# Side-chain swaps in an antibody against a nucleotidyltransferase domain

The starting design is an antibody Fv, modelled against helices, strands and loops of a nucleotidyltransferase domain-containing protein from Cytophagia. Every structure and binding effect here is inferred by computation; none has been observed.

Target: MTDVQAIIELAKDKLVAVYHPLAIYLFGSYAWGEPNKYSDLDFMIIVNDEDELERPESYRGYEALFGLKMATDLLINRKSDFIKRSLHRSTLHYKIYKEGIKLYGDI

Starting design: VH: QVQLQQSGPELEKPGASVKISCKASGYSFIYSIMNWVKQSHGKSLEWIGLIRAGNDITSYNQKFRGKATLTVDKSSSTAYMDLLSLTSEDSAVYFCARSDLRDLGLAYWGSGTPVTVSS VL: DIELTQSPAIMSASPGEKVTMTCSASSSVNSIHWYQQKSGTSPKRWIYDTSNLASGVPGRFSGSGSGNSYSLTISSVEAEDDATYYCQQVKDNISTFGSGTKVEIK

The predicted pose of the binder on its target:
């Protein structure tokens, strides 16, 4: 079986190359839960408010991760949107900000 | 590769506190899910709790709430366990062990820290 | 909390014998991990996720089970298998160990 940590690091590096983000968080079962062999790797990618993003924003990320040995779920947010939503305790964004594992960068 | 180096033996008096350490190397500490396990002489293993180094989330065996406190220091890649209000029942070997990220089984173990509480 | 009951607590076996030990959970669990511990040493991961052998574990070991009933089998014991074997479960970020099965090789 392939080392999950190595897969996460590889995915992070590829996502950095695609989005040039301010930060990347790992969230979901691999950050705070009980993963199984079918669990996705969940990434939140936070970009500059000024960045030009093609729609859908995640397409280039999924393309870059093609052939990765684990399924992924990609969320891309502009910094201002992420921070605004993370102020509300009931949101996924709040949980990611408080309990996610920061793989890259700062916001 | 992955190594967990635990602090040395402790001899303490009843009522004292002790802080034992588990220094990790050979992997990125932010992925560490560090578990602590108690084994009294000649007895079975007891799970104390875990701490996730990447986000400081802890989970404790109810038996050890109020007795054990788990922390991490990311800058030194070290996990700590504080044991409070020691009694003779706390005399044991204490292991740190890192979970496998995928199955949460304890893939890597420290060599153990003996704690002896004198009567 | 989920309790894990291991049986037998102690067993003796001669080299070449097949041995089986069990781990019963008080309620259904997703999987069980097994650890081998020799006197004076740290436990070692032996079988993970019910049936996968950890690196370096001899092929004479196997694990099986589902729900609340799991077992570890040694098809033909050898002297080096003299140890205590513990099962473990993880559910809702809470973990439990069984009380262990001590295998004595004669």
């Amino acid at each position: 079986m392939t080392d999950v940590q190595a897969i996460i690091e590889l995915a992070k590096d590829k996502l950095v190359a695609v989005y040039h983000p301010l930060a990347i968080y790992l969230f979901g079962s691999y950050a705070w839960g009980e993963p199984n062999k079918y669990s996705d790797l969940d990434f939140m990618i936070i970009v500059n408010d000024e960045d030009e993003l093609e729609r859908p924003e995640s397409y280039r990320g999924y393309e870059a991760l093609f052939g990765l040995k684990m399924a992924t779920d990609l969320l891309i947010n502009r910094k201002s949107d992420f921070i605004k939503r993370s102020l509300h305790r009931s949101t996924l964004h709040y949980k990611i900000y408080k309990e996610g594992i920061k793989l890259y960068g700062d916001i | 590769q992955v190594q967990l180096q635990q602090s040395g033996p402790e001899l303490e008096k009843p009522g004292a506190s002790v802080k034992i350490s588990c220094k990790a190397s050979g992997y990125s500490f932010i992925y560490s899910i560090m578990n602590w396990v108690k084994q009294s002489h000649g007895k079975s293993l007891e799970w104390i709790g875990l701490i996730r180094a990447g986000n400081d989330i802890t989970s404790y065996n109810q038996k050890f709430r109020g007795k054990a406190t788990l922390t991490v220091d990311k800058s030194s890649s070290t996990a700590y366990m504080d044991l409070l209000s020691l009694t003779s029942e706390d005399s044991a070997v204490y292991f740190c062990a890192r979970s496998d990220l995928r199955d949460l089984g304890l893939a890597y173990w420290g060599s153990g820290t003996p704690v002896t509480v004198s009567s | 909390d989920i309790e894990l009951t291991q049986s037998p607590a102690i067993m003796s076996a001669s080299p070449g014998e097949k041995v089986t030990m069990t781990c019963s959970a008080s309620s259904s669990v997703n999987s069980i991990h097994w650890y081998q511990q020799k006197s004076g040493t740290s436990p070692k991961r032996w079988i993970y996720d019910t049936s996968n052998l950890a690196s370096g574990v001899p092929g004479r070991f196997s694990g099986s089970g589902s729900g609340n009933s799991y077992s570890l089998t040694i098809s033909s014991v050898e002297a080096e298998d003299d140890a205590t074997y513990y099962c473990q479960q993880v559910k809702d970020n809470i973990s439990t160990f069984g009380s262990g099965t001590k295998v004595e090789i004669k």

Binder residues are labelled HC (heavy chain) or LC (light chain) and numbered sequentially along each chain; unlabelled residues are the target's. CDR-H1 lies against the helix bearing Gln5, Ile8 and Glu9, and CDR-H2 meets Trp32 and Glu99. CDR-H3 reaches Val4 and Gln5 and joins CDR-L3 at Glu34. Each variant is compared with the parent sequence, the best design so far.

## HC p.Gly54Ile and p.Leu104Tyr

HC Gly54 grazes Gly100 and Ile101, while HC Leu104 rests on Glu34. Is enlarging both predicted to be deleterious to binding?

Result: Yes, severely. No reliable pose emerges. Crowding is plausible, but either swap could be responsible.

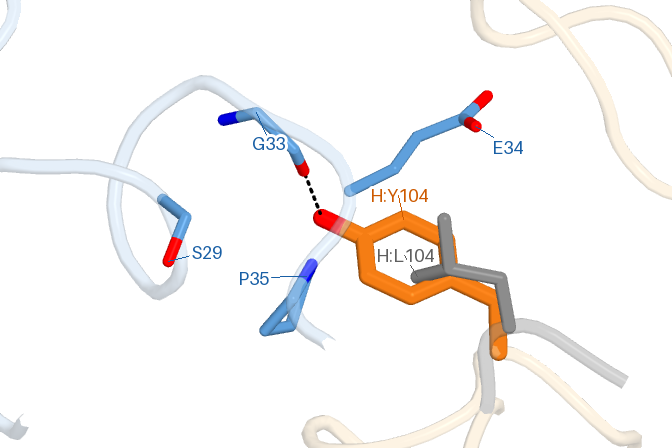
HC p.Leu104Tyr near target Glu34 and Pro35, with the old side chain gray, the new one orange and target residues blue. Dashes in these pictures mark polar contacts in a single prediction; the text goes by what most predictions agree on, which may be fewer bonds.

## HC p.Tyr27Asp, p.Asn55Gly and p.Arg98Gly; LC p.Val90Leu

HC Tyr27 touches Gln5, HC Arg98 hydrogen-bonds to it, and LC Val90 brushes Glu34. HC Asn55 bonds to the backbones of Ala31 and Glu99. Is this variant a stronger or weaker predicted binder?

Result: Much weaker, with no dependable placement. Glycine cannot form side-chain hydrogen bonds, which may contribute.

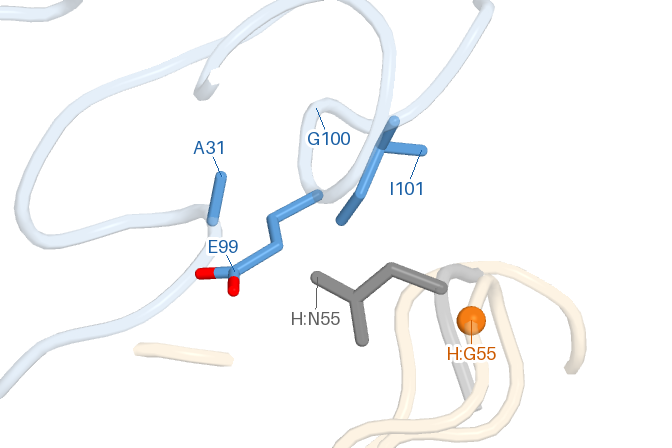
HC p.Asn55Gly near target Ala31 and Glu99, overlaid on the parent's pose.

## HC p.Arg102Lys and p.Leu104Phe

In CDR-H3, HC Arg102 lies against Val4 and HC Leu104 against Glu34. Weaker or stronger: the modelled binder with lysine and phenylalanine here?

Result: Weaker. HC Lys102 still meets Val4, while HC Phe104 sits on Pro35 instead of Glu34. These contacts do not clearly explain the decline.

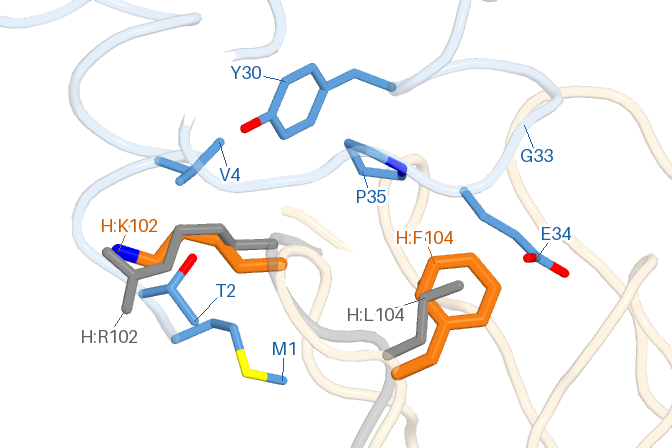
HC p.Arg102Lys and p.Leu104Phe near target Val4, Glu34 and Pro35.

## HC p.Ile30Val and p.Gly54Ile

HC Ile30 packs against the strand residue Ile101, which HC Gly54 just reaches. Relative to the parent sequence, is tighter or looser binding expected?

Result: Far looser, without a credible pose. Both variants with HC Ile54 fare badly, suggesting limited room there, although neither isolates that swap.

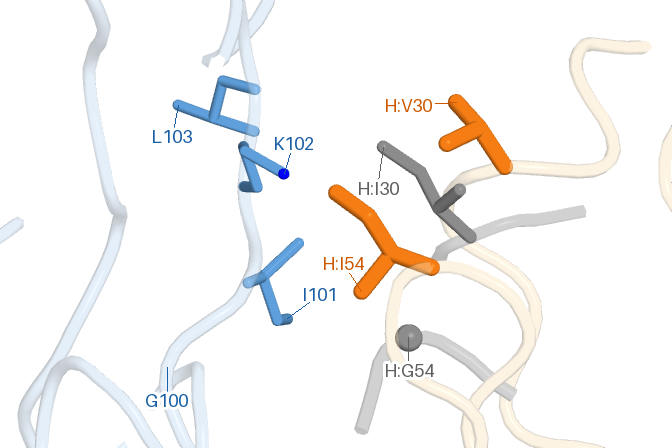
HC p.Gly54Ile and p.Ile30Val beside target Gly100 through Leu103.

## HC p.Leu101Lys; LC p.Val90Phe

HC Leu101 covers Val4 and Gln5, and LC Val90 sits at the edge of Glu34. Are these swaps deleterious to computed binding?

Result: Yes, very. The complex cannot be placed with confidence. A charge beside nonpolar Val4 may be costly, as may the bulky new ring.

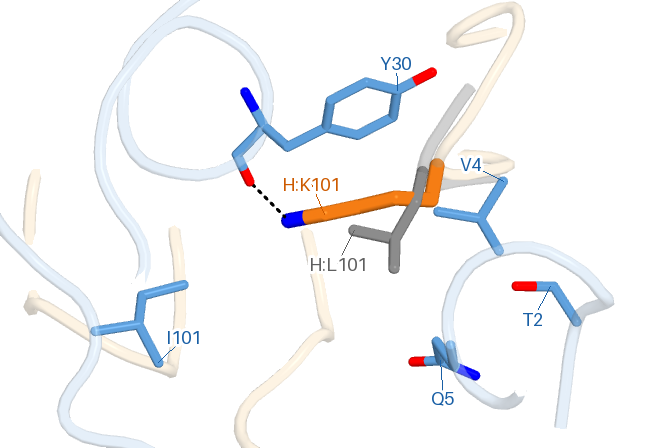
HC p.Leu101Lys near target Val4, Gln5 and Tyr30.

## HC p.Ile30Val and p.Arg52His; LC p.Tyr48Phe and p.Asn93Phe

HC Ile30 contacts Ile101, and HC Arg52 lies on Trp32 while bonding to the Gly33 backbone. The LC Asn93 backbone bonds to Glu34; framework LC Tyr48 makes no lasting contact. Should this variant bind more strongly or weakly?

Result: Far more weakly, by prediction, and its pose is uncertain. Histidine may be too short to replace arginine, one of several possible causes.

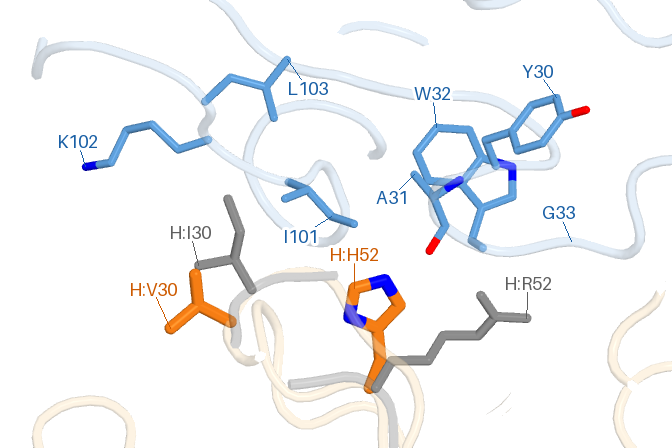
HC p.Arg52His and p.Ile30Val near target Trp32, Gly33 and Ile101, overlaid on the parent's pose.

## HC p.Tyr27Phe, p.Arg52Gly, p.Leu101Tyr and p.Arg102Ile

HC Tyr27, HC Leu101 and HC Arg102 together cover Val4 and Gln5, while HC Arg52 engages Trp32 and Gly33. Weaker or stronger: the predicted binder with all these replaced?

Result: Much weaker. No trustworthy arrangement appears, perhaps because glycine gives up arginine's packing and bonding just as CDR-H3 is reshaped.

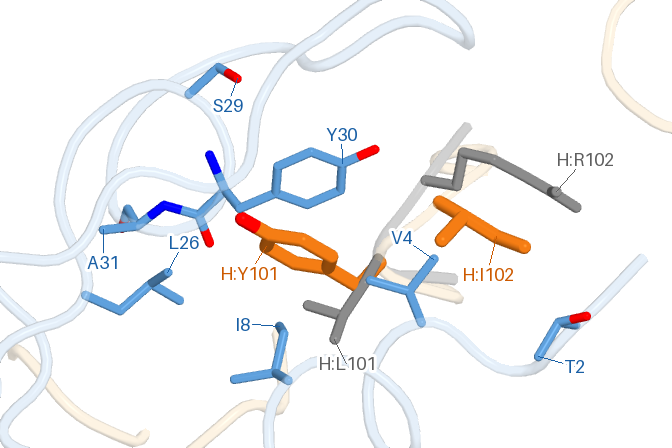
HC p.Leu101Tyr and p.Arg102Ile near target Val4, Ile8 and Tyr30, overlaid on the parent's pose.

## HC p.Gly54Glu and p.Arg98Lys

HC Gly54 skims Gly100 and Ile101, and HC Arg98 bonds to Gln5. Is this variant a tighter or looser computed binder than the parent sequence?

Result: Far looser, with no settled pose. Glutamate and isoleucine differ chemically, so the shared problem may be replacing HC Gly54, though companion swaps cloud that inference.

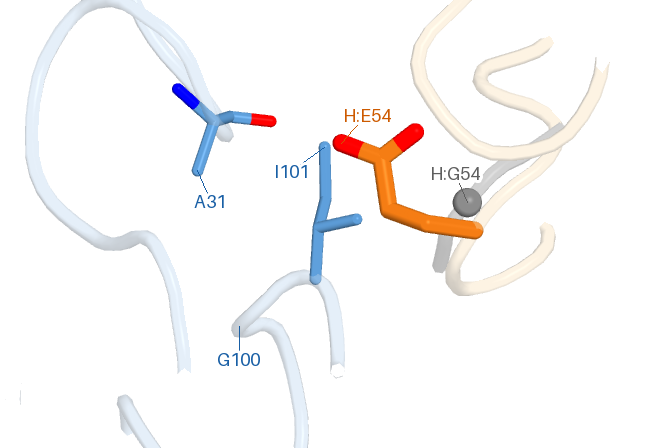
HC p.Gly54Glu near target Ala31, Gly100 and Ile101, overlaid on the parent's pose.

## HC p.Ser28Asn, p.Tyr31Asn, p.Arg102Gly and p.Leu104Ile

HC Tyr31 spans Gln5, Ile8, Glu9 and Leu103 and hydrogen-bonds to Glu9. HC Ser28 brushes Gln5, HC Arg102 meets Val4, and HC Leu104 meets Glu34. Is this set predicted to harm binding?

Result: Yes, greatly, leaving the pose unresolved. Asparagine and glycine probably offer too little cover for nonpolar Ile8 and Val4.

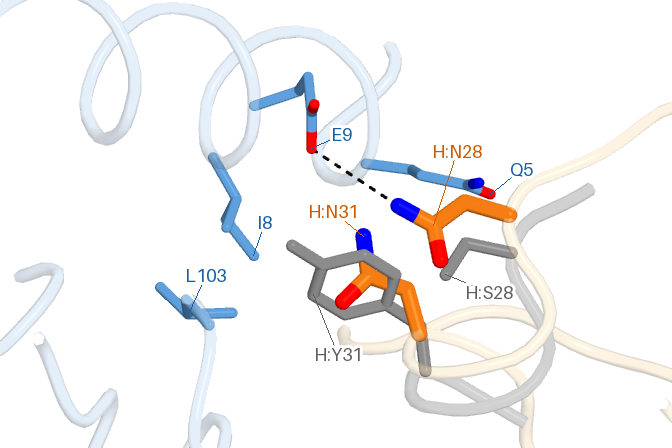
HC p.Tyr31Asn and p.Ser28Asn facing target Gln5, Ile8 and Glu9.

## HC p.Ser28Gly, p.Ile30Leu, p.Tyr31Trp and p.Leu101Val

HC Ser28, HC Tyr31 and HC Leu101 surround Gln5, with HC Ile30 on Ile101. Is the reshaped variant a stronger or weaker modelled binder?

Result: Much weaker, lacking a convincing pose. The packing residues remain hydrophobic, so shape may matter as well as greasiness.

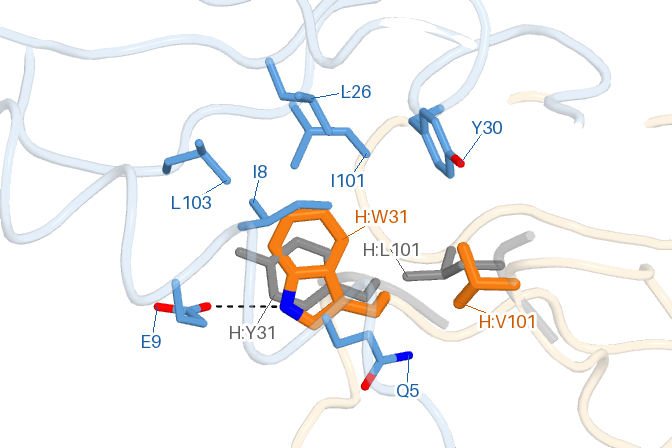
HC p.Tyr31Trp and p.Leu101Val near target Gln5, Ile8 and Tyr30.

## HC p.Tyr27Lys, p.Ile30Thr, p.Arg52Tyr and p.Ile57Arg

The outgoing residues touch Gln5, Ile101, Trp32 and Glu99, respectively. Weaker or stronger: the predicted binder carrying these swaps?

Result: Far weaker. HC Arg57 could in principle pair with Glu99, but no reliable pose supports that. Each replacement of HC Arg52 accompanies a large loss, hinting that arginine matters.

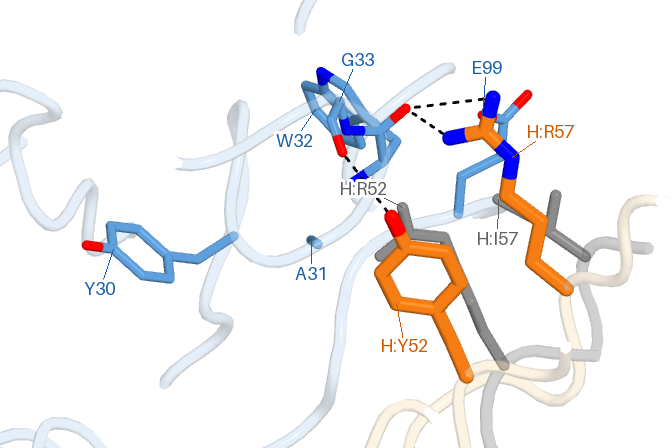
HC p.Arg52Tyr and p.Ile57Arg near target Trp32, Gly33 and Glu99.

## HC p.Tyr27Phe, p.Ser28Arg, p.Tyr31Asn and p.Leu104Phe

HC Tyr27, HC Ser28 and HC Tyr31 all border Gln5, and HC Leu104 rests on Glu34. Against the parent sequence, is tighter or looser binding computed?

Result: Much looser, with the placement in doubt. Small, polar HC Asn31 may again suit Ile8 and Leu103 poorly.

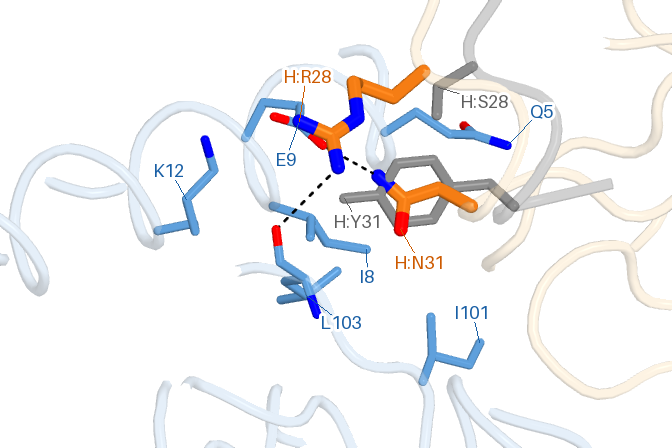
HC p.Tyr31Asn and p.Ser28Arg near target Gln5, Ile8 and Glu9.

## HC p.Tyr31Leu and p.Leu101Met

HC Tyr31 packs across the helix and Leu103 and bonds to Glu9, while HC Leu101 covers Val4 and Gln5. Is this pair deleterious to predicted binding?

Result: No; it is advantageous, and this variant becomes the parent sequence. HC Leu31 contacts Gln5, Ile8 and Ile101, and HC Met101 extends its reach to Ile8 and Tyr30. HC Ser28 now bonds to Glu9, and HC Ile30 gains Leu103. Flexible nonpolar side chains seem to fit around Ile8, though the swaps share the credit.

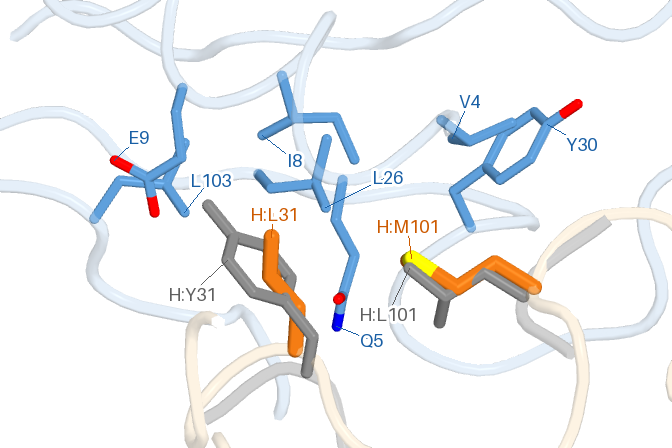
HC p.Tyr31Leu and p.Leu101Met near target Gln5, Ile8 and Tyr30.

## HC p.Ser32Ala and p.Arg98Asn

HC Ser32 has no persistent target contact, whereas HC Arg98 bonds to Gln5. Is this variant expected to bind more strongly or weakly?

Result: Neither; it is about on par, and the parent sequence stays. HC Ala32 grazes Gln5, which HC Asn98 and HC Met101 no longer contact. The arginine's hydrogen bond appears dispensable.

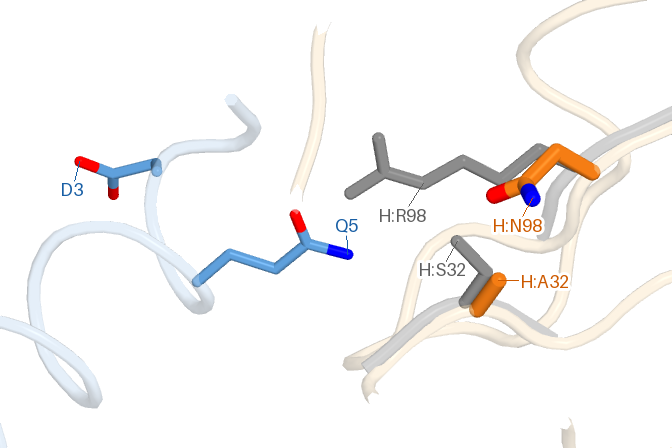
HC p.Arg98Asn and p.Ser32Ala near target Asp3 and Gln5.

## HC p.Leu104Arg; LC p.Asn93Gln

HC Leu104 lies on Glu34, to which the LC Asn93 backbone bonds. Weaker or stronger: the modelled binder with longer, polar side chains here?

Result: Stronger, and both swaps carry forward. HC Arg104 bonds to the Gly33 backbone, LC Gln93 retains the Glu34 bond, and HC Arg52 adds one to the Ala31 backbone. Better pairing with exposed backbone groups may explain the gain.

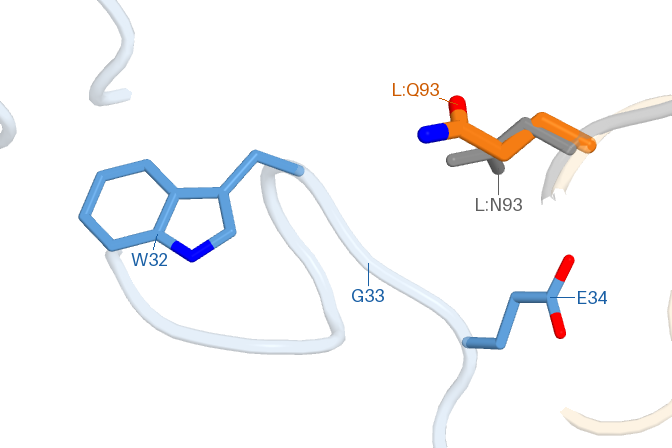
LC p.Asn93Gln beside target Trp32, Gly33 and Glu34.

## HC p.Arg98Gly, p.Met101Leu, p.Arg102Leu and p.Arg104Leu

HC Arg98 bonds to Gln5 and HC Arg104 to the Gly33 backbone. HC Met101 covers Val4, Gln5, Ile8 and Tyr30; HC Arg102 now touches Val4 and Met70 and bonds to Tyr30. Is this less charged variant a tighter or looser predicted binder?

Result: Tighter, making it the parent sequence. HC Leu102 nestles against Val4, Tyr30, Pro35 and Asn36, and HC Leu101 against Tyr30 and Ile101. HC Gly98 and HC Leu104 make no steady contact. The backbones of HC Gly26 and HC Leu31 gain bonds to Met1 and Gln5, while HC Ile30 and HC Leu31 leave the strand.

Nonpolar packing around Tyr30 plausibly outweighs the lost arginine bonds, though no swap is isolated. HC p.Arg98Gly also appears in an earlier, much weaker variant, showing how little a group's outcome says about one member.

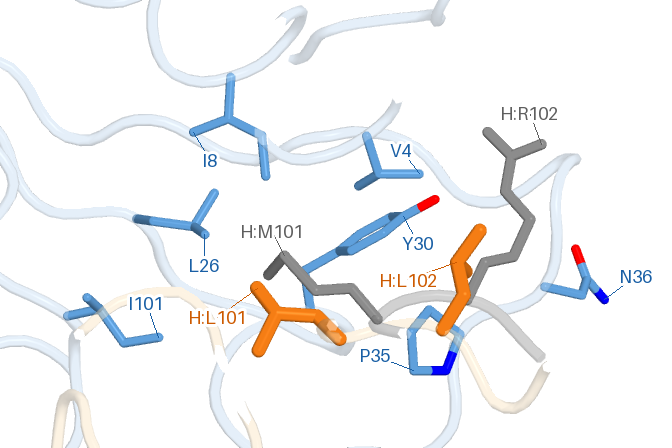
HC p.Arg102Leu and p.Met101Leu among target Val4, Tyr30, Pro35 and Ile101.

## HC p.Ser28Ala and p.Leu102Met

HC Ser28 touches Met1 and Gln5, bonding to the latter through its own backbone. HC Leu102 sits among Val4, Tyr30, Pro35 and Asn36. Are these swaps deleterious to modelled binding?

Result: Yes, so the parent sequence stays. HC Ala28 keeps only the backbone bond, and HC Met102 trades Val4 and Pro35 for Lys37. HC Asp100 picks up Val4, but HC Gly26 loses its Met1 bond. Branched leucine may fit better, or the serine may steady CDR-H1.

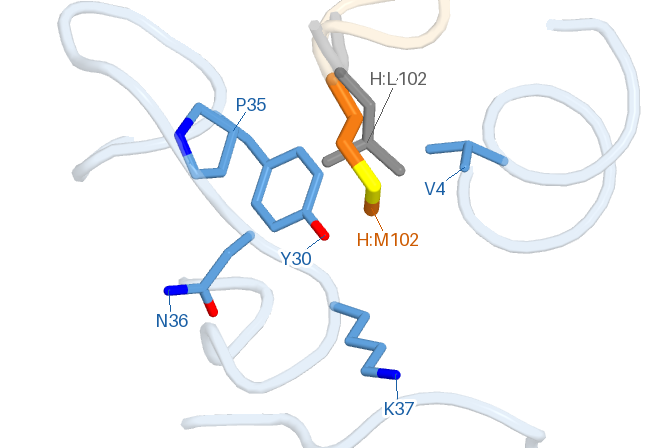
HC p.Leu102Met near target Val4, Tyr30, Pro35 and Lys37.

## The resulting design and what the target wants

The best design carries HC p.Tyr31Leu, p.Arg98Gly and p.Arg102Leu with LC p.Asn93Gln. It has a confidently modelled interface and is predicted to bind far better than the start.

Final design: VH: QVQLQQSGPELEKPGASVKISCKASGYSFILSIMNWVKQSHGKSLEWIGLIRAGNDITSYNQKFRGKATLTVDKSSSTAYMDLLSLTSEDSAVYFCAGSDLLDLGLAYWGSGTPVTVSS VL: DIELTQSPAIMSASPGEKVTMTCSASSSVNSIHWYQQKSGTSPKRWIYDTSNLASGVPGRFSGSGSGNSYSLTISSVEAEDDATYYCQQVKDQISTFGSGTKVEIK

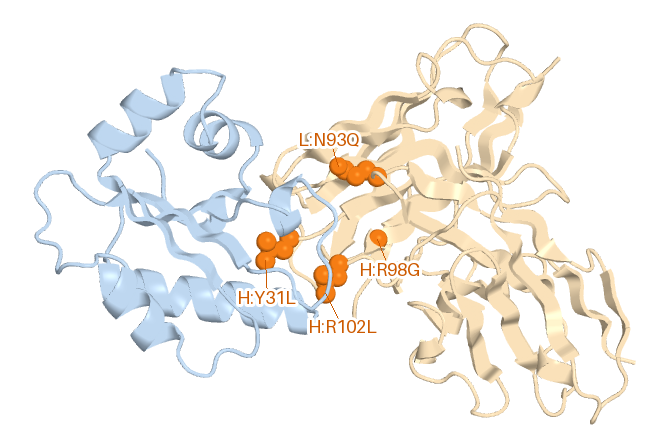
The whole final complex, with the target pale blue, the binder pale orange and side chains differing from the start as orange spheres.

The predictions favor medium-sized nonpolar side chains at the core: HC Leu31 against Gln5 and Ile8, HC Leu101 on Tyr30 and Ile101, and HC Leu102 between Val4 and Pro35. Around them, they favor retaining HC Arg52 and HC Ile57 on Trp32, with HC Arg52, HC Asn55 and LC Gln93 supplying hydrogen bonds to the target's backbone. HC Gly26, HC Ser28 and HC Asp100 hold the N-terminal end, and the CDR-L3 backbone holds Glu34. Arginine seems unnecessary at HC 98 and HC 104.

The predictions disfavor replacing HC Gly54 or HC Arg52, putting asparagine or tryptophan at HC 31, and placing aromatic rings at HC 104. All these cautions come from combined swaps, so each remains tentative.